# Minibinder replacements against a transcriptional regulator

The target was a transcriptional regulator, possibly just one domain of it.

Target sequence: MIEKASDATARSRWAPAPDQLPGDLTELTGPTQGTVVLPLHLAWSGLRAFDLGDEKLLLGMYRIVLLNGRREDYTCYLDAAQLIAHWPILRKMLGRGVRTVWEDRFAQLQPAAAA

Starting binder sequence: MTIEEFLRRWFEKMKKDPFWGKYYAPEIIYKLAKRFGLSNEQEDAAEEAFMEYANTGNEEVVIREIVRRLQ

In silico complex, binder last:
């Protein structure tokens, strides 16, 4: 049965395996200001430099890292407080699979008023 | 408004700001699901169609495949 559950595995480009998530959000100690340049394995087409003082660019970078990254990318580029503060918008940008995996693991991301 | 019309309006907006089209694509599927009451399975199917065809650069193909998967 290989599934291509693989469908599920193919979707893991869009939803990480649960063991790739950090053990705790406090492991996320990435930059919170300035311009970040993402490595090519995360941002191999399109924009690679993100001024975190611009909310659109911060959200774009966070989405790229959450969709394309692994544990060490999350801890290197995401900040816990920023992730929590922006999660209400980010969760709409990630797709149901990624959103579910992160929300299931971290109470701080549970939508308090999400409908 | 139909699902197809909703998607076309979103893609027209995205042509004006390529950053949003590239980075906010899943948001349109989230909004589609909320507006039209899609089930989880329907939302997943629409997301899958979008992800499979987004790289083609052909938004008509993307829209058609999303609509097809929801039928």
């Amino acid at each position: 049965m290989i599934e291509k559950a693989s469908d599920a595995t193919a979707r893991s480009r869009w939803a990480p395996a649960p063991d790739q998530l950090p053990g705790d959000l406090t492991e996320l100690t990435g930059p919170t200001q300035g311009t970040v340049v993402l490595p090519l394995h995360l941002a191999w087409s399109g924009l690679r430099a993100f001024d975190l003082g611009d909310e659109k660019l911060l959200l774009g970078m966070y989405r790229i890292v959450l969709l394309n990254g692994r544990r060490e990318d999350y801890t290197c580029y995401l900040d816990a407080a920023q992730l929590i503060a922006h999660w209400p918008i980010l969760r709409k940008m990630l797709g149901r699979g990624v959103r579910t995996v992160w929300e299931d693991r971290f109470a701080q991301l549970q939508p308090a008023a999400a409908a | 408004m139909t699902i197809e019309e909703f998607l076309r309006r979103w893609f027209e907006k995205m042509k004006k700001d390529p950053f949003w089209g590239k980075y906010y694509a899943p948001e349109i599927i989230y909004k589609l699901a909320k507006r039209f009451g899609l089930s989880n399975e329907q939302e997943d199917a629409a997301e899958e169609a979008f992800m499979e065809y987004a790289n083609t650069g052909n938004e008509e193909v993307v829209i058609r495949e999303i609509v097809r998967r929801l039928q």

Every structure and binding outcome here came from prediction, and none was measured.

## Step 1: Y23→F

Binder Y23, in helix 2, hydrogen-bonded to the backbone of target L47, lay against G60 and I64, and used its own backbone to bond to R63. All told, the Y23→F variant was predicted to bind about as well as the starting design, which remained the reference. F23 lost the L47 hydrogen bond, kept the R63 bond and contacted target L47, F50 and I64. The hydroxyl seemed dispensable.

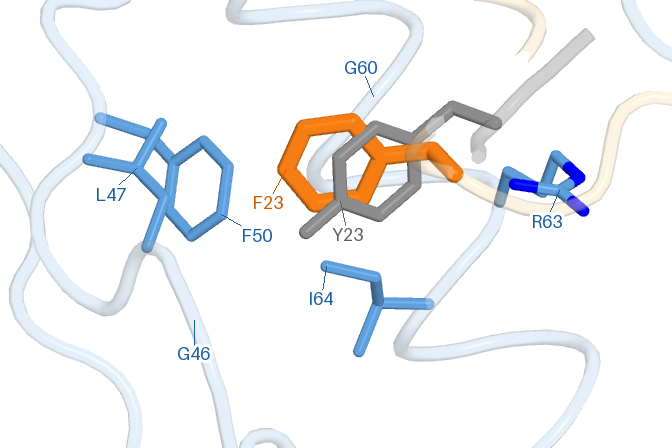
Y23→F near target L47, F50, R63 and I64, with the old side chain gray, the new one orange and target residues blue. Each close-up shows one of several predicted models, with close polar atoms joined by dashes; a bond that most other predictions lack is treated as absent in the text.

## Step 2: F19→M + N40→Q

Binder F19, in a loop, rested on target L47, K56 and L57, while N40 in helix 3 touched target R96. With both replacements applied, predicted binding was reduced, and neither was kept. No reliable complex emerged. Flexible methionine may have suited the leucines less than a ring, but the edits were not tested separately.

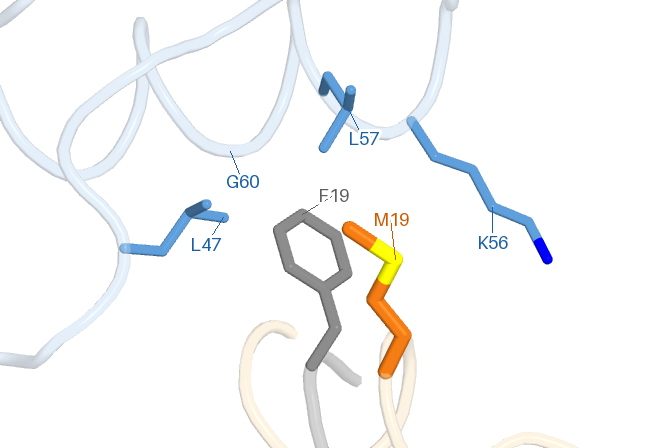
F19→M beside target L47, K56, L57 and G60.

## Step 3: K22→E + Y30→D

In binder helix 2, K22 grazed target S45, G46 and R63, and Y30 lay against target K92 and R99. The variant was expected to bind less strongly and was dropped. Its placement was uncertain, though short aspartate probably could not cover those long side chains as tyrosine had.

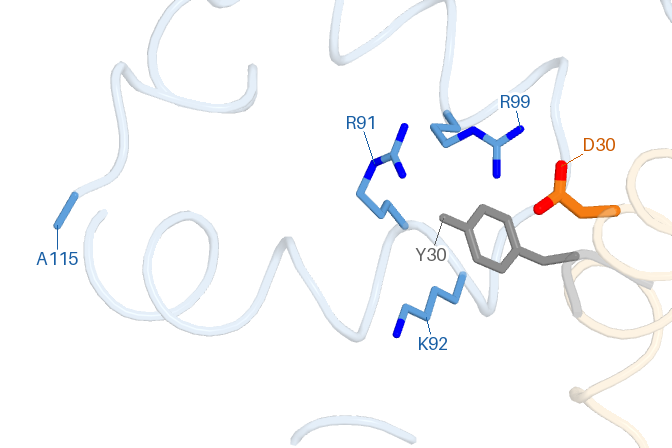
Y30→D near target R91, K92 and R99.

## Step 4: Y23→M + E47→K

Binder Y23 sat by target L47, G60, R63 and I64. E47, in helix 3, touched target G95 and R96 and hydrogen-bonded to the R96 backbone. Predicted affinity went down, leaving the reference unchanged. The binder found no dependable position. Lysine beside an arginine may have been repelled, although methionine could also have contributed.

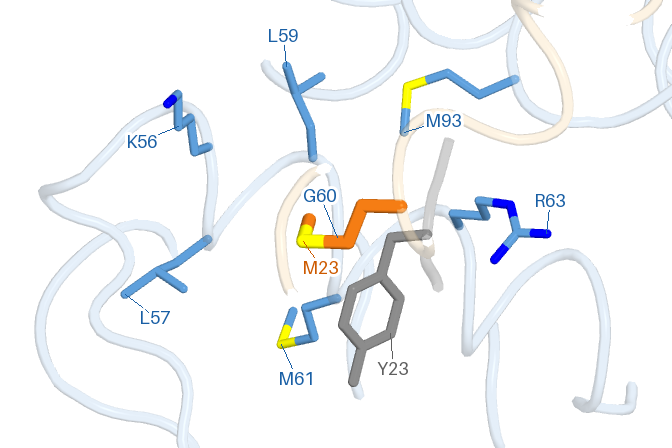
Y23→M near target G60, R63 and M93, with the variant overlaid on the earlier design's pose.

## Step 5: Y23→A + P26→F

Binder Y23 contacted target L47, G60, R63 and I64, and P26, a turn along helix 2, touched target R63 and M93. The modelled interface bound better, making this variant the reference. The binder shifted: A23 touched only R63, while F26 reached target W14, L67, M93, L94 and G95. The new ring plausibly filled a hydrophobic patch, with alanine allowing the repositioning.

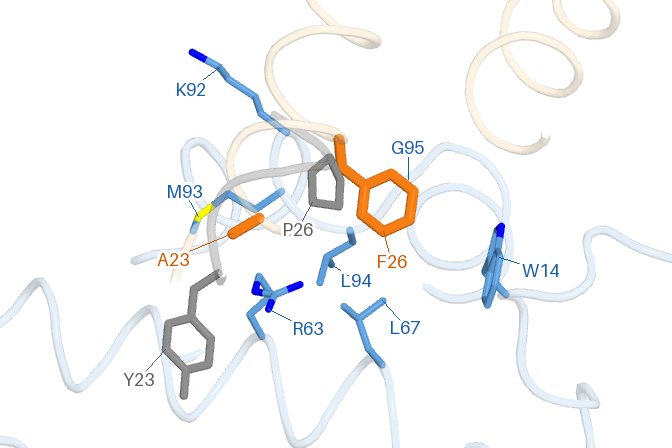
Y23→A + P26→F among target W14, R63, L67, M93, L94 and G95.

## Step 6: F26→L + M51→W

Binder F26 occupied the patch around target M93 and L94, and M51 in helix 3 touched target W14. Overall, the variant bound more weakly in the prediction and was discarded. W51 still met W14, but L26 lost W14 and M93, and the binder's hydrogen bonds to target R91 and K92 disappeared. Leucine may have been too small for the patch.

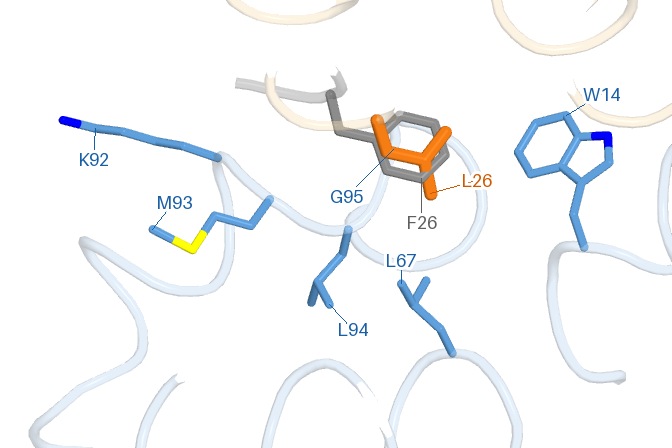
F26→L near target W14, L67, M93 and L94.

## Step 7: F26→E + N40→D

Binder F26 covered target W14, L67 and M93 through G95, while N40 had bordered target R96 since the start. With this pair applied, computed binding fell sharply, so the reference stood. No trustworthy pose formed. Burying a carboxylate among nonpolar side chains was the likelier problem.

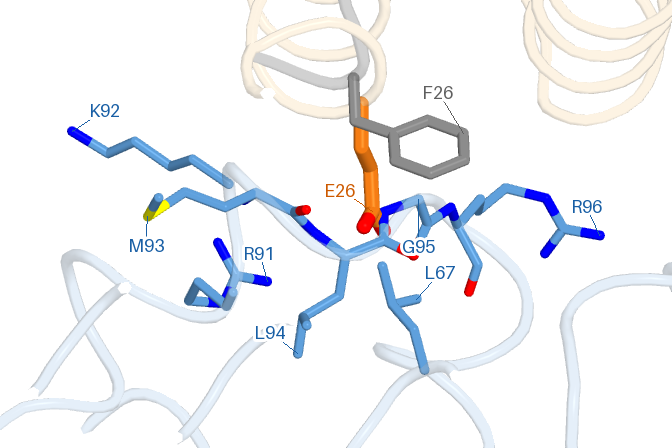
F26→E near target L67, M93, L94 and G95, with the variant superimposed on the earlier design's pose.

## Step 8: K22→P + N58→D

Binder K22 only brushed target R63, and loop residue N58 had no lasting contact. The variant was predicted to bind about as strongly and was not adopted. P22 likewise skimmed R63 and D58 stayed clear, suggesting that neither original side chain contributed much.

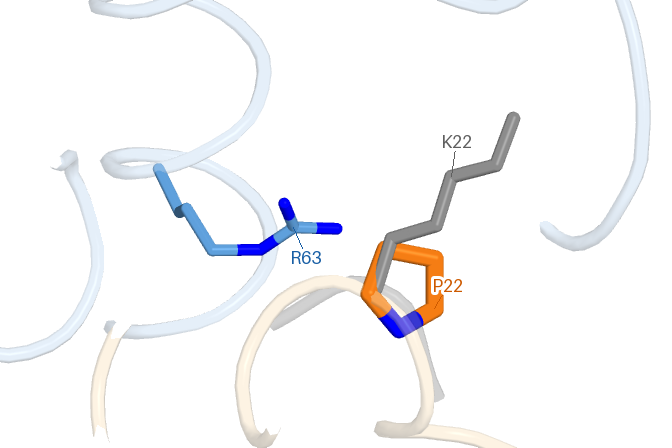
K22→P beside target R63.

## Step 9: F19→Y + Y30→D

Binder F19 rested on target L47, while Y30 hydrogen-bonded to target R91 and lay along K92 and R99. The affinity prediction dropped, and both replacements were left behind. Y19 merely grazed target G60, and D30 traded the tyrosine's contacts for a salt bridge to R99. That charge pair apparently could not offset the lost packing.

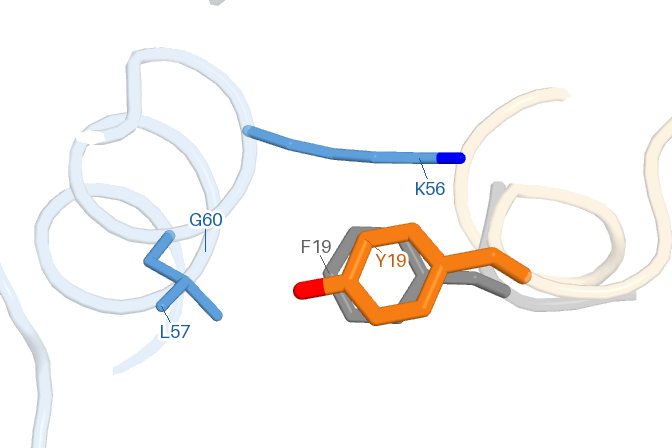
F19→Y near target K56, L57 and G60, with the old binder overlaid on the new pose.

## Step 10: Y24→F + E47→P

Binder Y24, in helix 2, had no steady contact, whereas E47 touched target G95 and bonded to the R96 backbone. The interface was computed to bind far worse, and the pair was dropped. The complex could not be placed reliably. Proline would remove the hydrogen-bonding side chain and might distort helix 3.

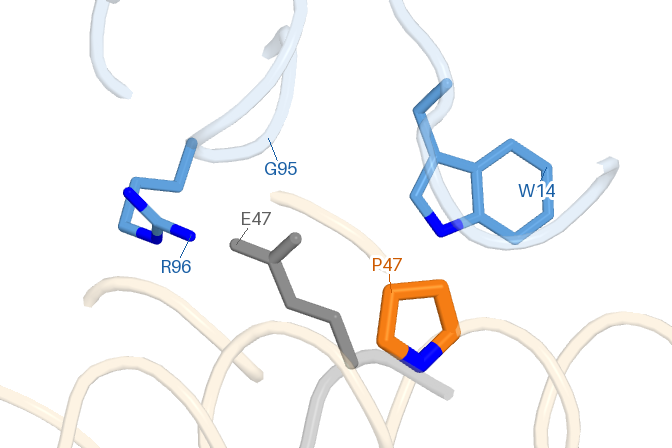
E47→P near target W14, G95 and R96.

## Step 11: W20→M + K22→E

In binder helix 2, W20 touched target K56 and G60, and K22 hardly reached target R63. All told, the variant was predicted to bind more strongly and became the reference. M20 contacted K56 and target M93, while E22 formed a salt bridge with R63. Charge pairing and a more adaptable side chain may both have helped. This also made Y30→D the likelier liability in step 3.

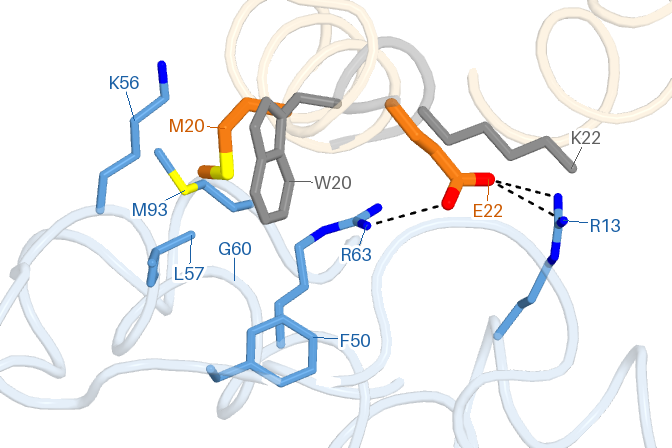
W20→M + K22→E near target K56, R63 and M93.

## Step 12: W10→R

Binder W10, in helix 1, made no lasting contact with the target. With W10→R applied, predicted binding was enhanced, and the replacement was carried forward. R10 also stayed off the target. Binder F19 regained target K56, but the contacts did not really explain the gain.

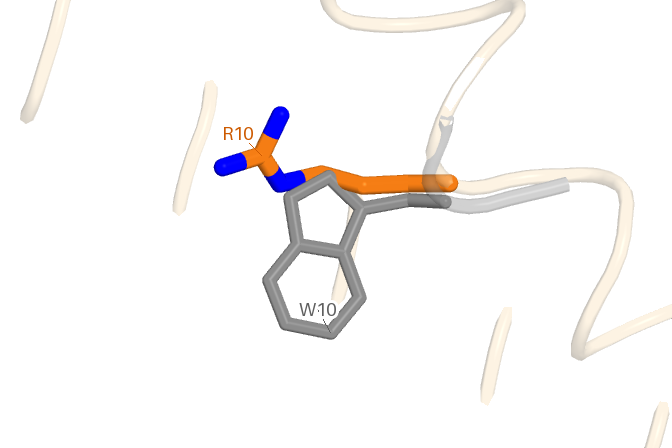
W10→R, with no target residue close enough to draw.

## Step 13: E22→R

Binder E22 lay against target R63 and formed a salt bridge with it. The E22→R variant was expected to bind much less strongly and was discarded. R22 only brushed target W44 and N68, and binder M20 and A23 both lost target M93. Swapping attraction to R63 for repulsion probably unsettled this stretch.

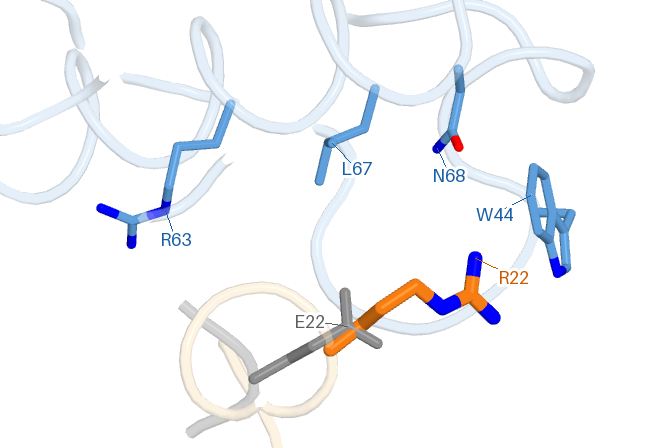
E22→R near target W44, R63 and N68.

## Step 14: E41→V + E43→I

In binder helix 3, E41 had no steady contact, while E43 touched target R96 and paired with R99. Predicted affinity fell steeply, so the reference held. The binder shifted, V41 stayed clear, and I43 kept only the R96 contact. Losing the R99 salt bridge was the most evident candidate cause.

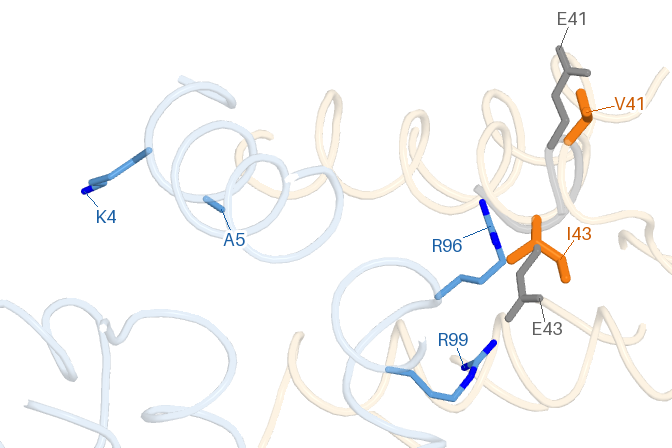
E41→V + E43→I with target K4, A5, R96 and R99.

## Step 15: E22→D + Y30→R

Binder E22 paired with target R63, and Y30 engaged target R91, K92 and R99. The modelled interface bound far worse, and neither replacement was kept. The binder moved, breaking the salt bridge from its D17 to target K56. D22 lost R63, perhaps for lack of reach, while R30 brought positive charge close to R91 and R99, probably causing repulsion.

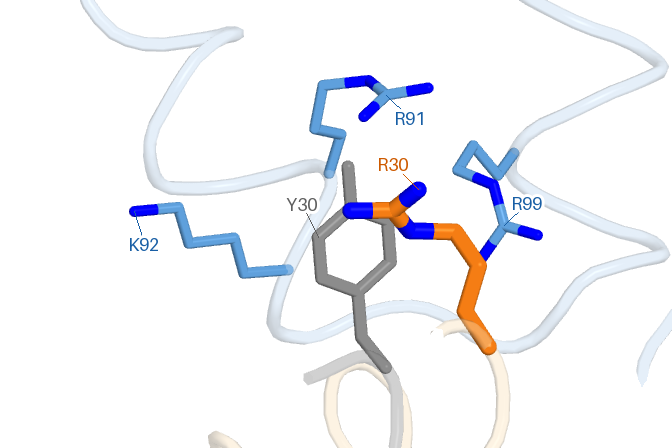
Y30→R beside target R91, K92 and R99.

## Step 16: L38→Y + E48→A

Neither binder L38, in a loop, nor E48, in helix 3, steadily touched the target. On balance, the variant bound more weakly in the prediction and was dropped. The new residues made no lasting contacts either, leaving the decline unexplained.

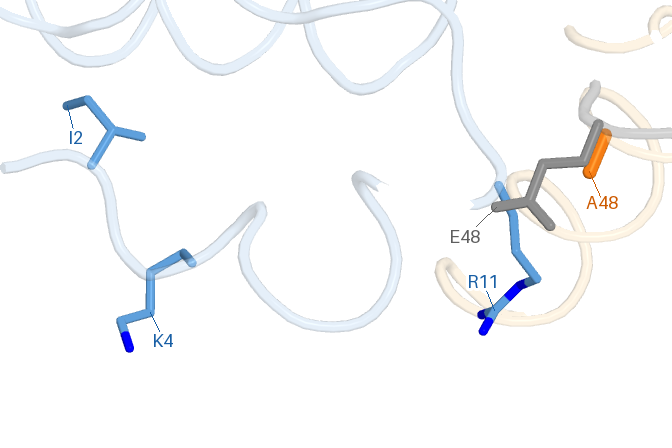
E48→A near target I2, K4 and R11.

## Step 17: A23→F

Binder A23 sat against target R63 and M93. With A23→F applied, computed binding was greatly reduced, so alanine stayed. F23 added target G60, but the binder shifted, its F19 losing target F50 and G60 and its M20 losing M93. A ring had been tolerated here in step 1, but seemingly crowded the arrangement adopted since.

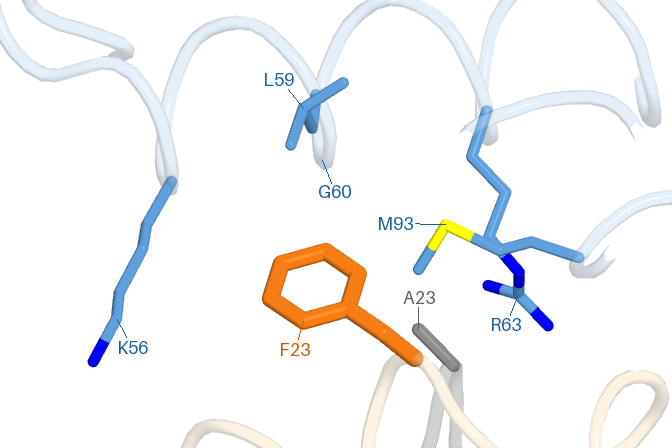
A23→F near target G60, R63 and M93.

## Step 18: M20→W + E27→I

Binder M20 touched target K56 and M93. E27, also in helix 2, lay against target K92 and M93 and shared a backbone hydrogen bond with K92. The variant was predicted to bind about as strongly and was not adopted. I27 preserved those contacts, but the pose shifted, W20 lacked M93, and binder F19 lost target F50 and G60. Opposing effects may have cancelled.

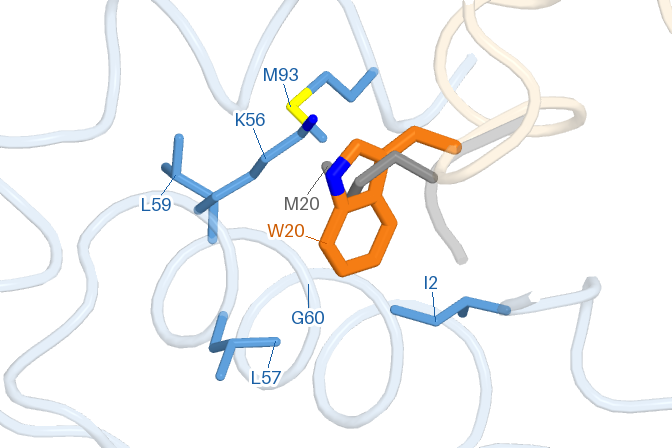
M20→W near target K56, G60 and M93.

## Step 19: E27→I + N55→S

Binder E27 contacted target K92 and M93, while N55 in helix 3 had no steady partner. Predicted affinity went up, and the variant became the reference. I27 kept the same contacts, including the backbone bond, and S55 stayed clear. Binder F19 gained target I64 while losing K56, and M20 gained target G60. Isoleucine may have suited M93 better, but neither edit was tested alone.

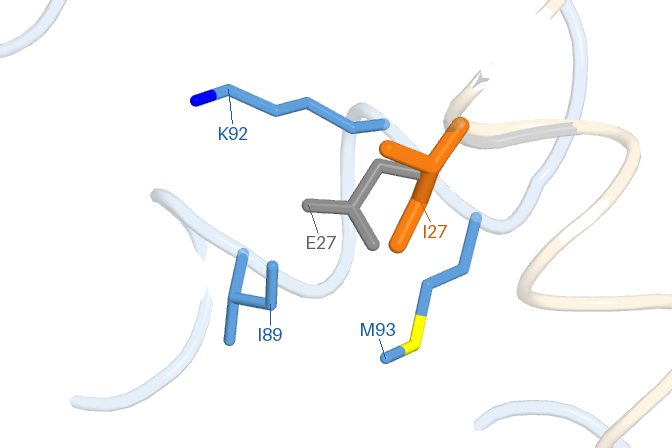
E27→I beside target I89, K92 and M93.

## The resulting design

The best design came from step 19 and carried W10→R + W20→M + K22→E + Y23→A + P26→F + E27→I + N55→S. It was predicted to bind far better than the start, with a confidently modelled interface.

Final binder sequence: MTIEEFLRRRFEKMKKDPFMGEAYAFIIIYKLAKRFGLSNEQEDAAEEAFMEYASTGNEEVVIREIVRRLQ

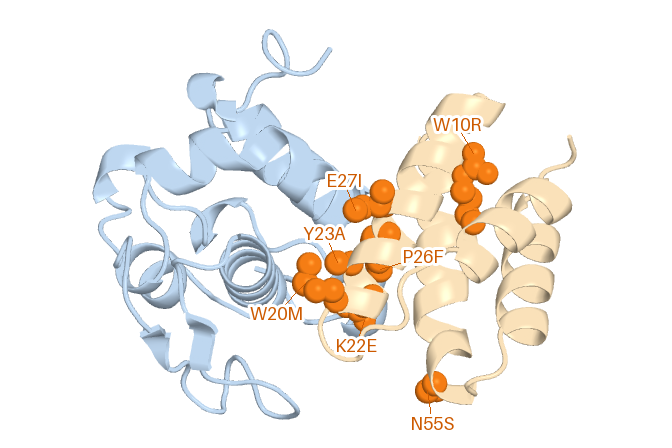
The final complex, with the target pale blue, the binder pale orange and side chains that differ from the start as orange spheres.

## What the target wants

The predictions favored a nonpolar core. Binder F19 covered target L47, F50, L57, G60 and I64, and F26 covered target M93, L94 and G95. Between them, flexible M20 and small A23 met M93, as did I27 further along. Binder Y30 lay on target K92 and R99 and hydrogen-bonded to R91, while M51 touched target W14.

Around this core, they favored acids facing the target's positive charges: binder D17 with target K56, E22 with R63, E43 with R99 and D44 with R96. Binder E47 added a hydrogen bond to the R96 backbone.

The models disfavored arginine at binder position 22 and a ring at 23 in the later pose, each tested alone. Paired replacements argued less directly against exchanging F19, F26 or Y30, shortening E22, removing the acid at 43, or putting lysine or proline at 47. Positions away from the interface also moved the predictions, for reasons the contacts did not reveal.